Biochemist: The target is the enamine deaminase RidA from Alphaproteobacteria: MIEHLTFSDGPKRVGPFSHAVKSDTYLFVTGQMPTLENEPSKLVSNDIRDQTHQVIKNLSTVLKKSNVPWENIIFVRIYLVNFQDFDIVNKIYETYFSKDKLPARTCIGVTGLAVGASIEIDLIAKT

The starting design is an 83-residue minibinder: DEIIEALREIVGSDDFPNDLLEKLAEYKEENPDEYAKNRDFLIDTLVYPLKNPGFYDDDGKITPAAAERLIEKIEDFIEELEQ

Here is the predicted structure of the unmutated complex.
């Protein structure tokens, strides 16, 4: 069974995508930008530390609204415009996971992200 | 101190031991230079997750899983700095 999840609140969608898609026992969460709630064109700041925290906050909002615990994340993809940010992003990222329950992950450099963001993250979780 | 104040706002939860907050406050008093060197880490690890509504249940209480993770991070920090 496939369910397309959209929420009236939380991180605003500004394109043709769902907040998440639930397929059987998996939840696929759309890539999140470090935007403020209800302001989809406004980044929290230009600072990569702030942006990393805000992306994680936006992801956790979608998971909560989908009734999926944060601990059920199984795969994470991180997209960075400036790969020199990798180490500081890693240090922040790891604070959100127990060291014995790290999800699988891909982190890559990209040419650009929407709204001038320096980081985007999407994820897959088990329902 | 914003770190300790943020942690104090959740003291009294069954999921967050009060004695761990006291250990961190004692560490700061006894090791102010080392505490200051690690301020960004502590903010990233403790303060930002506490400000994240995704880690609270519908009753406004921190989830047991998030509390357990925060306790782990504080204990690891204190243990690493006792070297």
């Amino acid at each position: 069974m496939i369910e397309h999840l959209t929420f009236s609140d939380g991180p605003k969608r500004v394109g043709p995508f769902s907040h998440a898609v639930k397929s059987d026992t998996y939840l696929f969460v759309t890539g999140q930008m470090p935007t403020l709630e209800n302001e989809p064109s406004k980044l929290v700041s230009n600072d990569i530390r702030d942006q990393t925290h805000q992306v994680i906050k936006n992801l956790s909002t979608v998971l909560k609204k989908s009734n999926v615990p944060w601990e059920n994340i199984i795969f994470v993809r991180i997209y960075l415009v400036n790969f020199q940010d990798f180490d500081i992003v890693n240090k922040i990222y790891e604070t959100y996971f127990s060291k014995d329950k790290l999800p699988a992950r891909t982190c890559i450099g990209v040419t650009g992200l929407a709204v001038g963001a320096s980081i985007e993250i999407d994820l897959i979780a088990k329902t | 101190d914003e770190i300790i104040e943020a942690l104090r706002e959740i003291v009294g939860s069954d999921d967050f031991p009060n004695d761990l907050l006291e250990k961190l406050a004692e560490y700061k008093e006894e090791n102010p230079d080392e505490y200051a060197k690690n301020r960004d880490f502590l903010i990233d690890t403790l303060v930002y997750p506490l400000k994240n509504p995704g880690f609270y249940d519908d009753d406004g209480k921190i989830t047991p899983a998030a509390a357990e993770r925060l306790i782990e991070k504080i204990e690891d920090f204190i243990e690493e700095l006792e070297q």

Where do they meet?

Structural biologist: The binder's third helix lies against the target's R49, H53, T95 and Y96. The following loop reaches target K57, S60, K64 and W70, while the fourth helix meets target E71 and the stretch from E94 to K99. All structures and outcomes here are computed, and none has been checked by experiment.

Biochemist: What does the first trial, K to E at binder position 51, do to affinity?

Structural biologist: It raises predicted affinity, and this variant becomes the parent, the design that further changes build on. Both side chains only graze target K57 from the third helix, so the benefit may come from replacing a like charge with an opposite one. Binder P53 also gains contact with target T61.

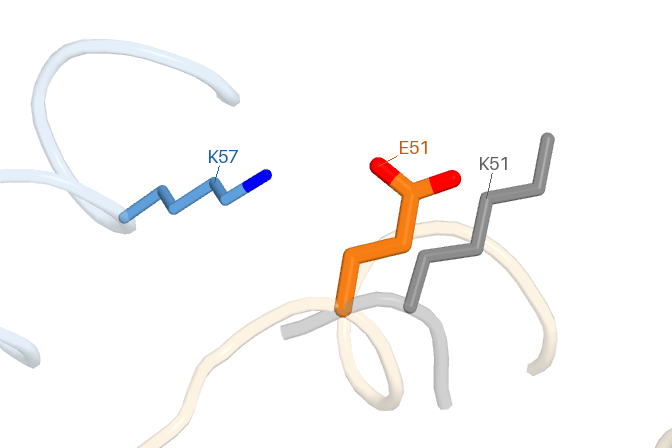
K to E at position 51 near target K57, with the old side chain gray, the new one orange and target residues blue. Only one of the repeated predictions is pictured each time, with dashes for its possible hydrogen bonds; the text goes by what most predictions agree on, which may be fewer bonds.

Biochemist: Where does N to V at position 52 land relative to the parent?

Structural biologist: On par in the predictions, so N52 stays. This loop asparagine touches target K57 and S60 and hydrogen-bonds to the K57 backbone. Valine rests against target Y96 instead, apparently an even trade.

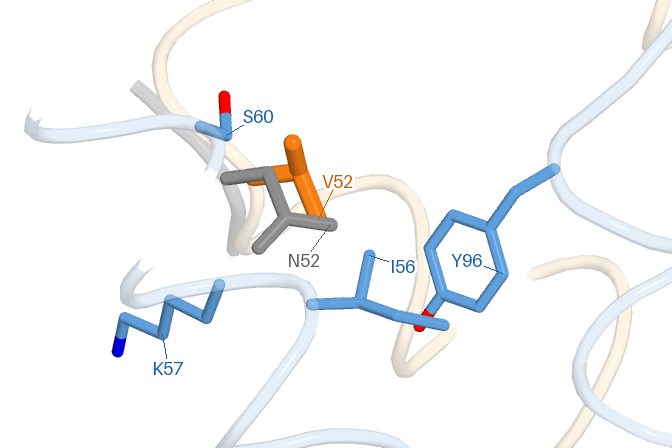
N to V at position 52, with target I56, K57, S60 and Y96.

Biochemist: Is complex formation favored or disfavored by A to V at position 65?

Structural biologist: Neither, as modeled, and the parent keeps alanine. Either side chain leans on target E71 from the fourth helix, and the extra bulk finds no new partner.

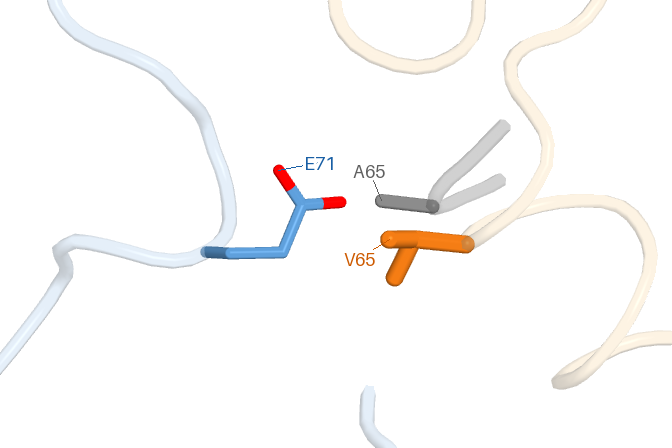
A to V at position 65, beside target E71.

Biochemist: Would F to N at position 55 be a gain or a loss for binding?

Structural biologist: A large predicted loss. The loop's phenylalanine nestles against target W70 and Y96, whereas asparagine makes no lasting contact. A small polar amide seems a poor match for two aromatic side chains.

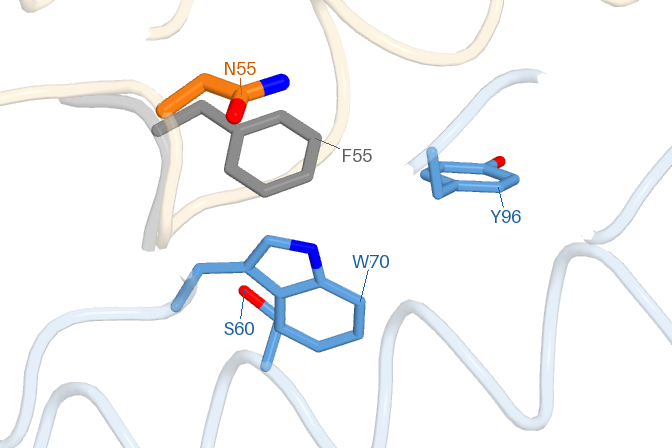
F to N at position 55, with target S60, W70 and Y96.

Biochemist: Does F to L at position 55 weaken or strengthen binding?

Structural biologist: It weakens predicted binding sharply. The leucine variant cannot be placed reliably, so its contacts offer no explanation. Hydrophobicity alone may not replace a flat ring against target W70 and Y96.

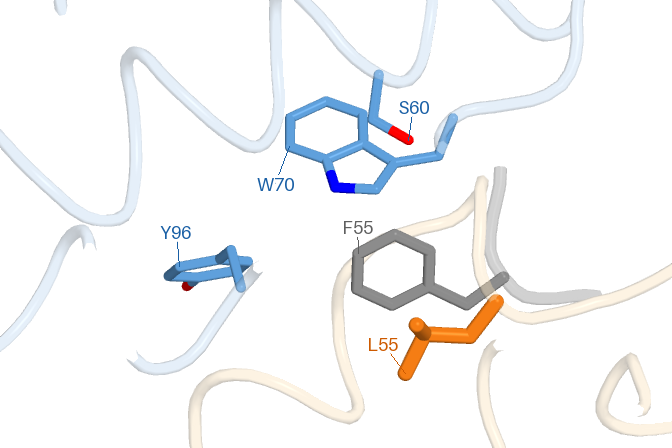
F to L at position 55, with target S60, W70 and Y96.

Biochemist: Is K to S at position 73 a neutral change?

Structural biologist: No, it is predicted to be very detrimental. From the fourth helix, lysine lies against target T95 and hydrogen-bonds to the backbone of E94 and F97. Serine merely brushes T95, presumably too short to make those bonds.

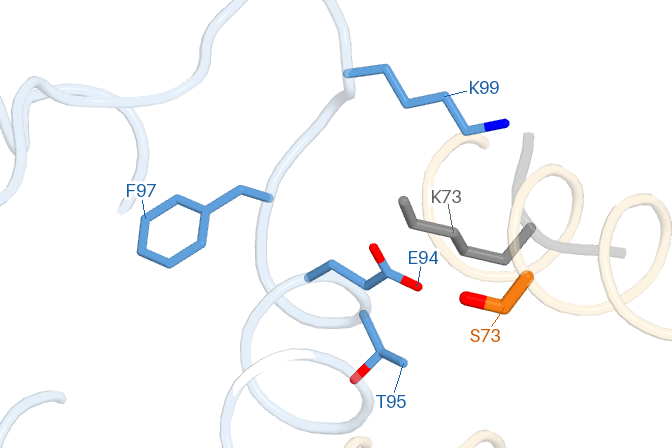
K to S at position 73, with target E94, T95, F97 and K99.

Biochemist: What does Y to S at position 48 do to affinity?

Structural biologist: It lowers predicted affinity greatly. Serine still touches target H53 from the third helix, but probably covers less of it than the ring does. Binder D44 also loses its packing against H53 and a backbone hydrogen bond with target T95.

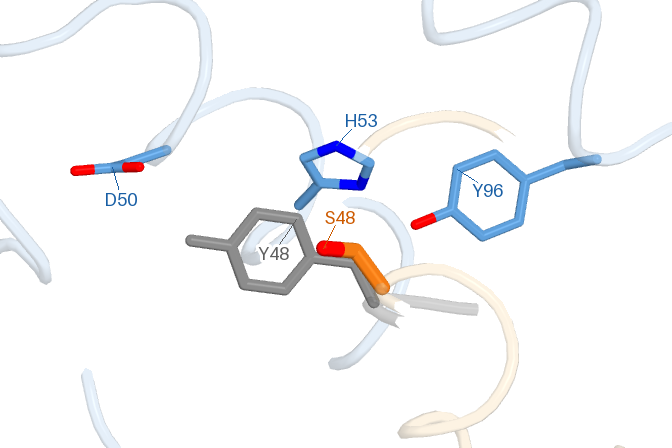
Y to S at position 48, with target D50, H53 and Y96.

Biochemist: Where does G to S at position 54 land against the parent?

Structural biologist: Above it in the predictions, and the change is kept. Glycine offers only a backbone hydrogen bond to target S60. Serine retains that, adds bonds to S60 and the target's K64 backbone, and fits against S60 and W70, which may secure the loop. Binder E51 now forms a salt bridge with target K57.

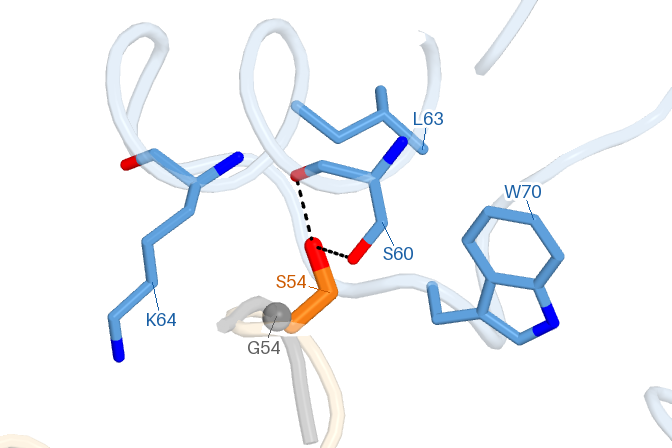
G to S at position 54, with target S60, L63, K64 and W70.

Biochemist: Does P to E at position 49 favor or disfavor complex formation?

Structural biologist: It is predicted to disfavor it. Proline in the third helix sits against target Y96, while glutamate only skims T95 and Y96, suggesting that a compact nonpolar residue fits better. Binder D44 also loses its salt bridge with target R49.

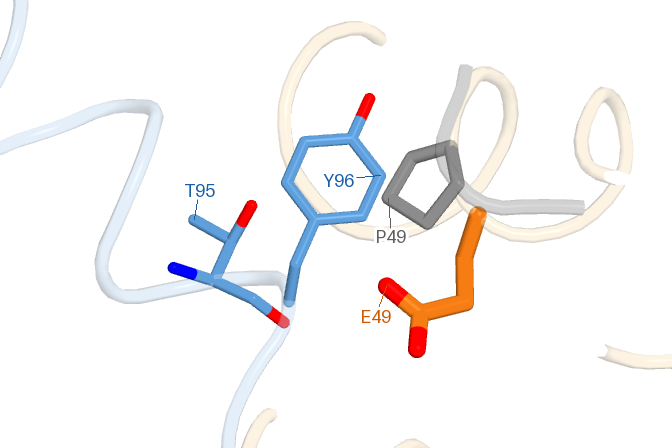
P to E at position 49, with target T95 and Y96.

Biochemist: Would D to L at position 40, together with E to D at position 72, be a gain or a loss?

Structural biologist: A predicted loss. In the third helix, position 40 swaps a glancing contact with target R49 for one with K91. In the fourth, E72 lies along target S98 and K99 and bonds to the K99 backbone, contacts the shorter aspartate gives up. Neither change can be blamed alone.

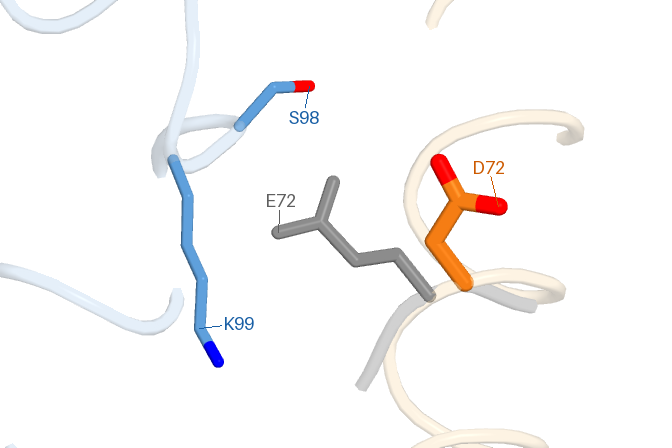
E to D at position 72, with target S98 and K99.

Biochemist: With S54 in the parent, does F to N at position 55 weaken or strengthen binding?

Structural biologist: It weakens predicted binding here too. The contacts with target W70 and Y96 vanish again, so the neighboring serine apparently cannot make up for the ring.

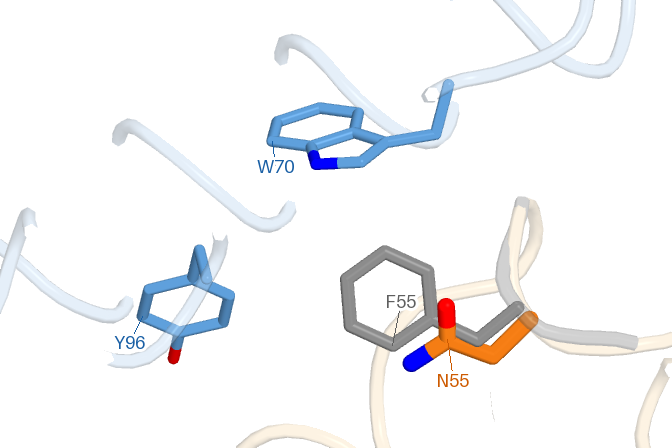
F to N at position 55, with target W70 and Y96.

Biochemist: Is E to R at position 72 neutral for binding?

Structural biologist: No, it is detrimental as modeled. Glutamate sits near the like charge of target D100, yet arginine finds no stable partner and forfeits the contacts with target S98 and K99. Fit to this loop seems to outweigh the repulsion.

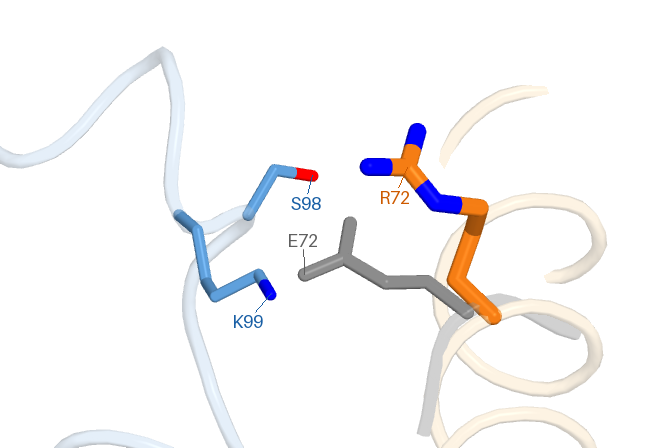
E to R at position 72, with target S98 and K99.

Biochemist: What do A to W at position 65 and E to D at position 72 together do to affinity?

Structural biologist: They lower predicted affinity. Tryptophan reaches target W70 as well as E71, but aspartate again lets go of target S98 and K99, and binder R69 loses its salt bridge with E71. The trial does not separate the two changes.

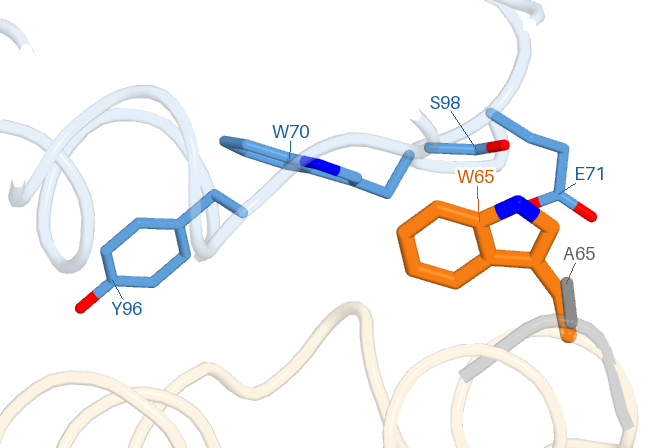
A to W at position 65, with target W70, E71, Y96 and S98.

Biochemist: Where does K to E at position 73 land?

Structural biologist: Far below the parent in the predictions. Glutamate gains a salt bridge with target K99, but cannot donate hydrogen bonds to the backbone carbonyls of target E94 and F97 as lysine does.

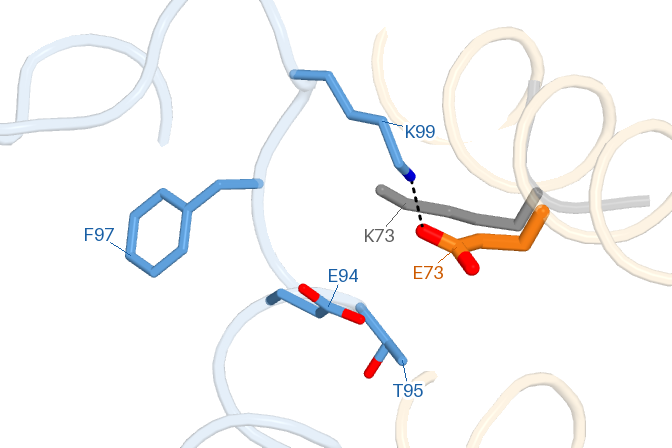
K to E at position 73, with target E94, T95, F97 and K99.

Biochemist: Is complex formation favored or disfavored by K to L at position 73?

Structural biologist: Strongly disfavored, as computed. Leucine preserves the contact with target T95 but loses the backbone bonds, so nonpolar contact alone appears insufficient.

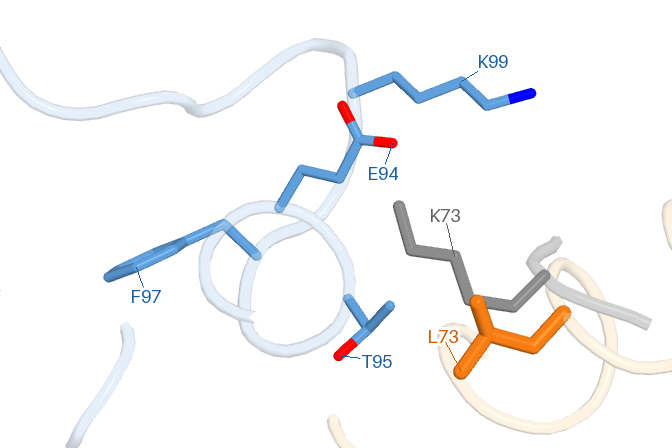
K to L at position 73, with target E94, T95, F97 and K99.

Biochemist: Would K to Y at position 73 be a gain or a loss?

Structural biologist: A large predicted loss. Tyrosine keeps the bonds to target E94 and F97 and touches T95 and K99, so its own contacts do not explain this. Every replacement tried here lacks lysine's positive charge, which may suit the carbonyls where the target's helix ends.

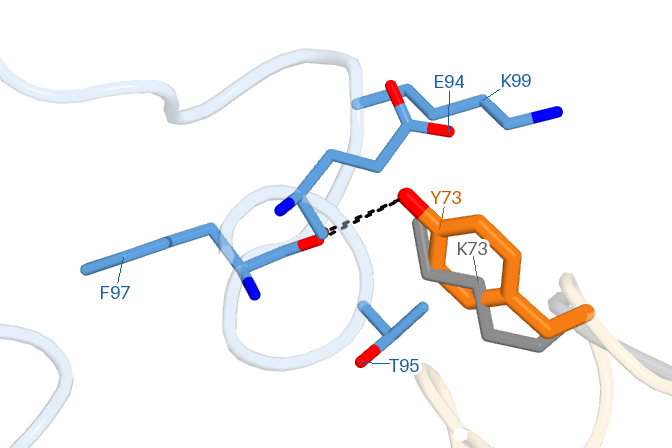
K to Y at position 73, with target E94, T95, F97 and K99.

Biochemist: Do R to P at position 69 and D to A at position 76 together weaken or strengthen binding?

Structural biologist: They weaken predicted binding severely. Proline still touches target F97, but lacks arginine's salt bridge with E71 and bond to the Y96 backbone. Alanine drops the salt bridge with target K99. Proline may also distort the fourth helix, though each change's share is unknown.

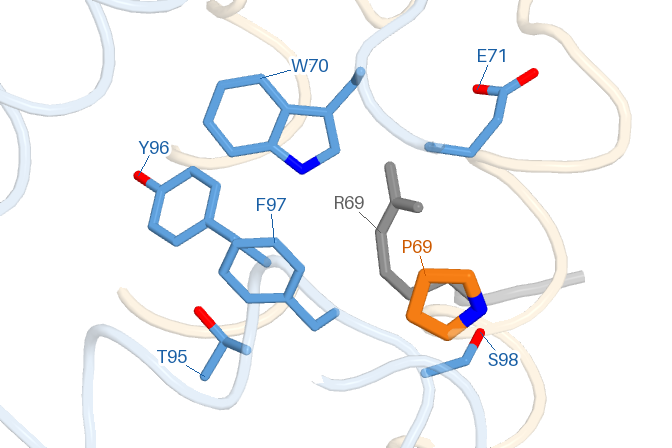
R to P at position 69, with target W70, E71, T95, Y96, F97 and S98.

Biochemist: Is I to V at position 43, with N to S at position 52, neutral?

Structural biologist: No, the pair is predicted to be beneficial, and both are kept. Neither residue at position 43, in the third helix, holds a contact with the target. Serine only grazes target K57, S60 and Y96, where asparagine sits closely. The contacts do not explain the gain, and neither change can take sole credit.

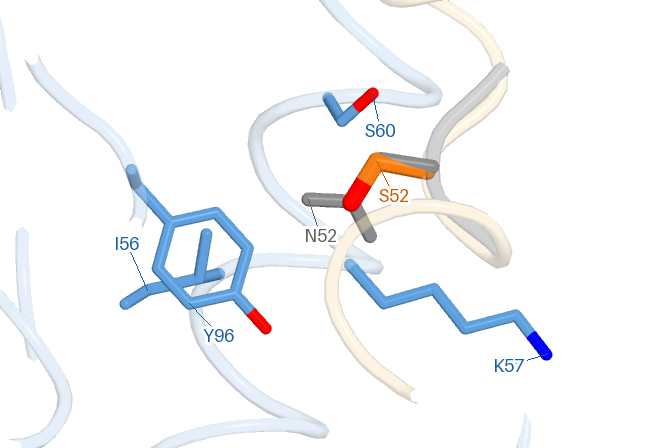
N to S at position 52, with target I56, K57, S60 and Y96.

Biochemist: Which design comes out best overall?

Structural biologist: That last variant, which is predicted to bind far better than the start: DEIIEALREIVGSDDFPNDLLEKLAEYKEENPDEYAKNRDFLVDTLVYPLESPSFYDDDGKITPAAAERLIEKIEDFIEELEQ

It carries I to V at position 43, K to E at position 51, N to S at position 52 and G to S at position 54, and its interface is modeled with confidence.

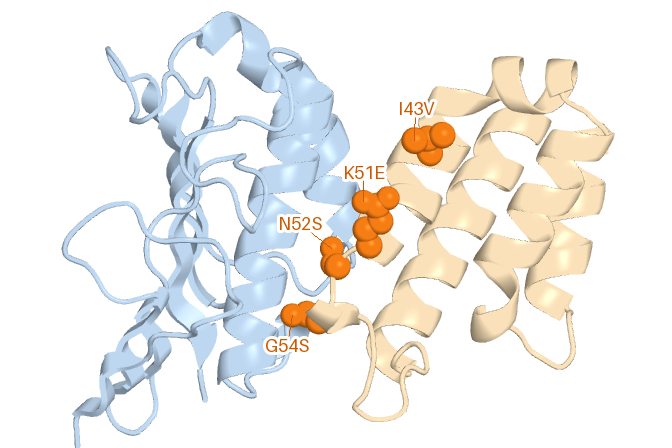
The final complex, with the target pale blue, the binder pale orange and side chains that differ from the start as orange spheres.

Biochemist: So what does this target want from a binder?

Structural biologist: The predictions favor aromatic rings at binder position 48, against target H53, and position 55, against target W70 and Y96, plus lysine at 73 for the target's E94 and F97 backbone. They also favor proline at 49, glutamate at 51 opposite target K57, and serine's small hydroxyl at 54 beside target S60. Glutamate is preferred at 72, and the salt bridges of binder R69 and D76 look worth keeping, though they are only changed together. Positions 52 and 65 tolerate valine. The things to avoid are removing those rings, replacing the lysine, and giving up bonds to the target's backbone for a promising charge pairing.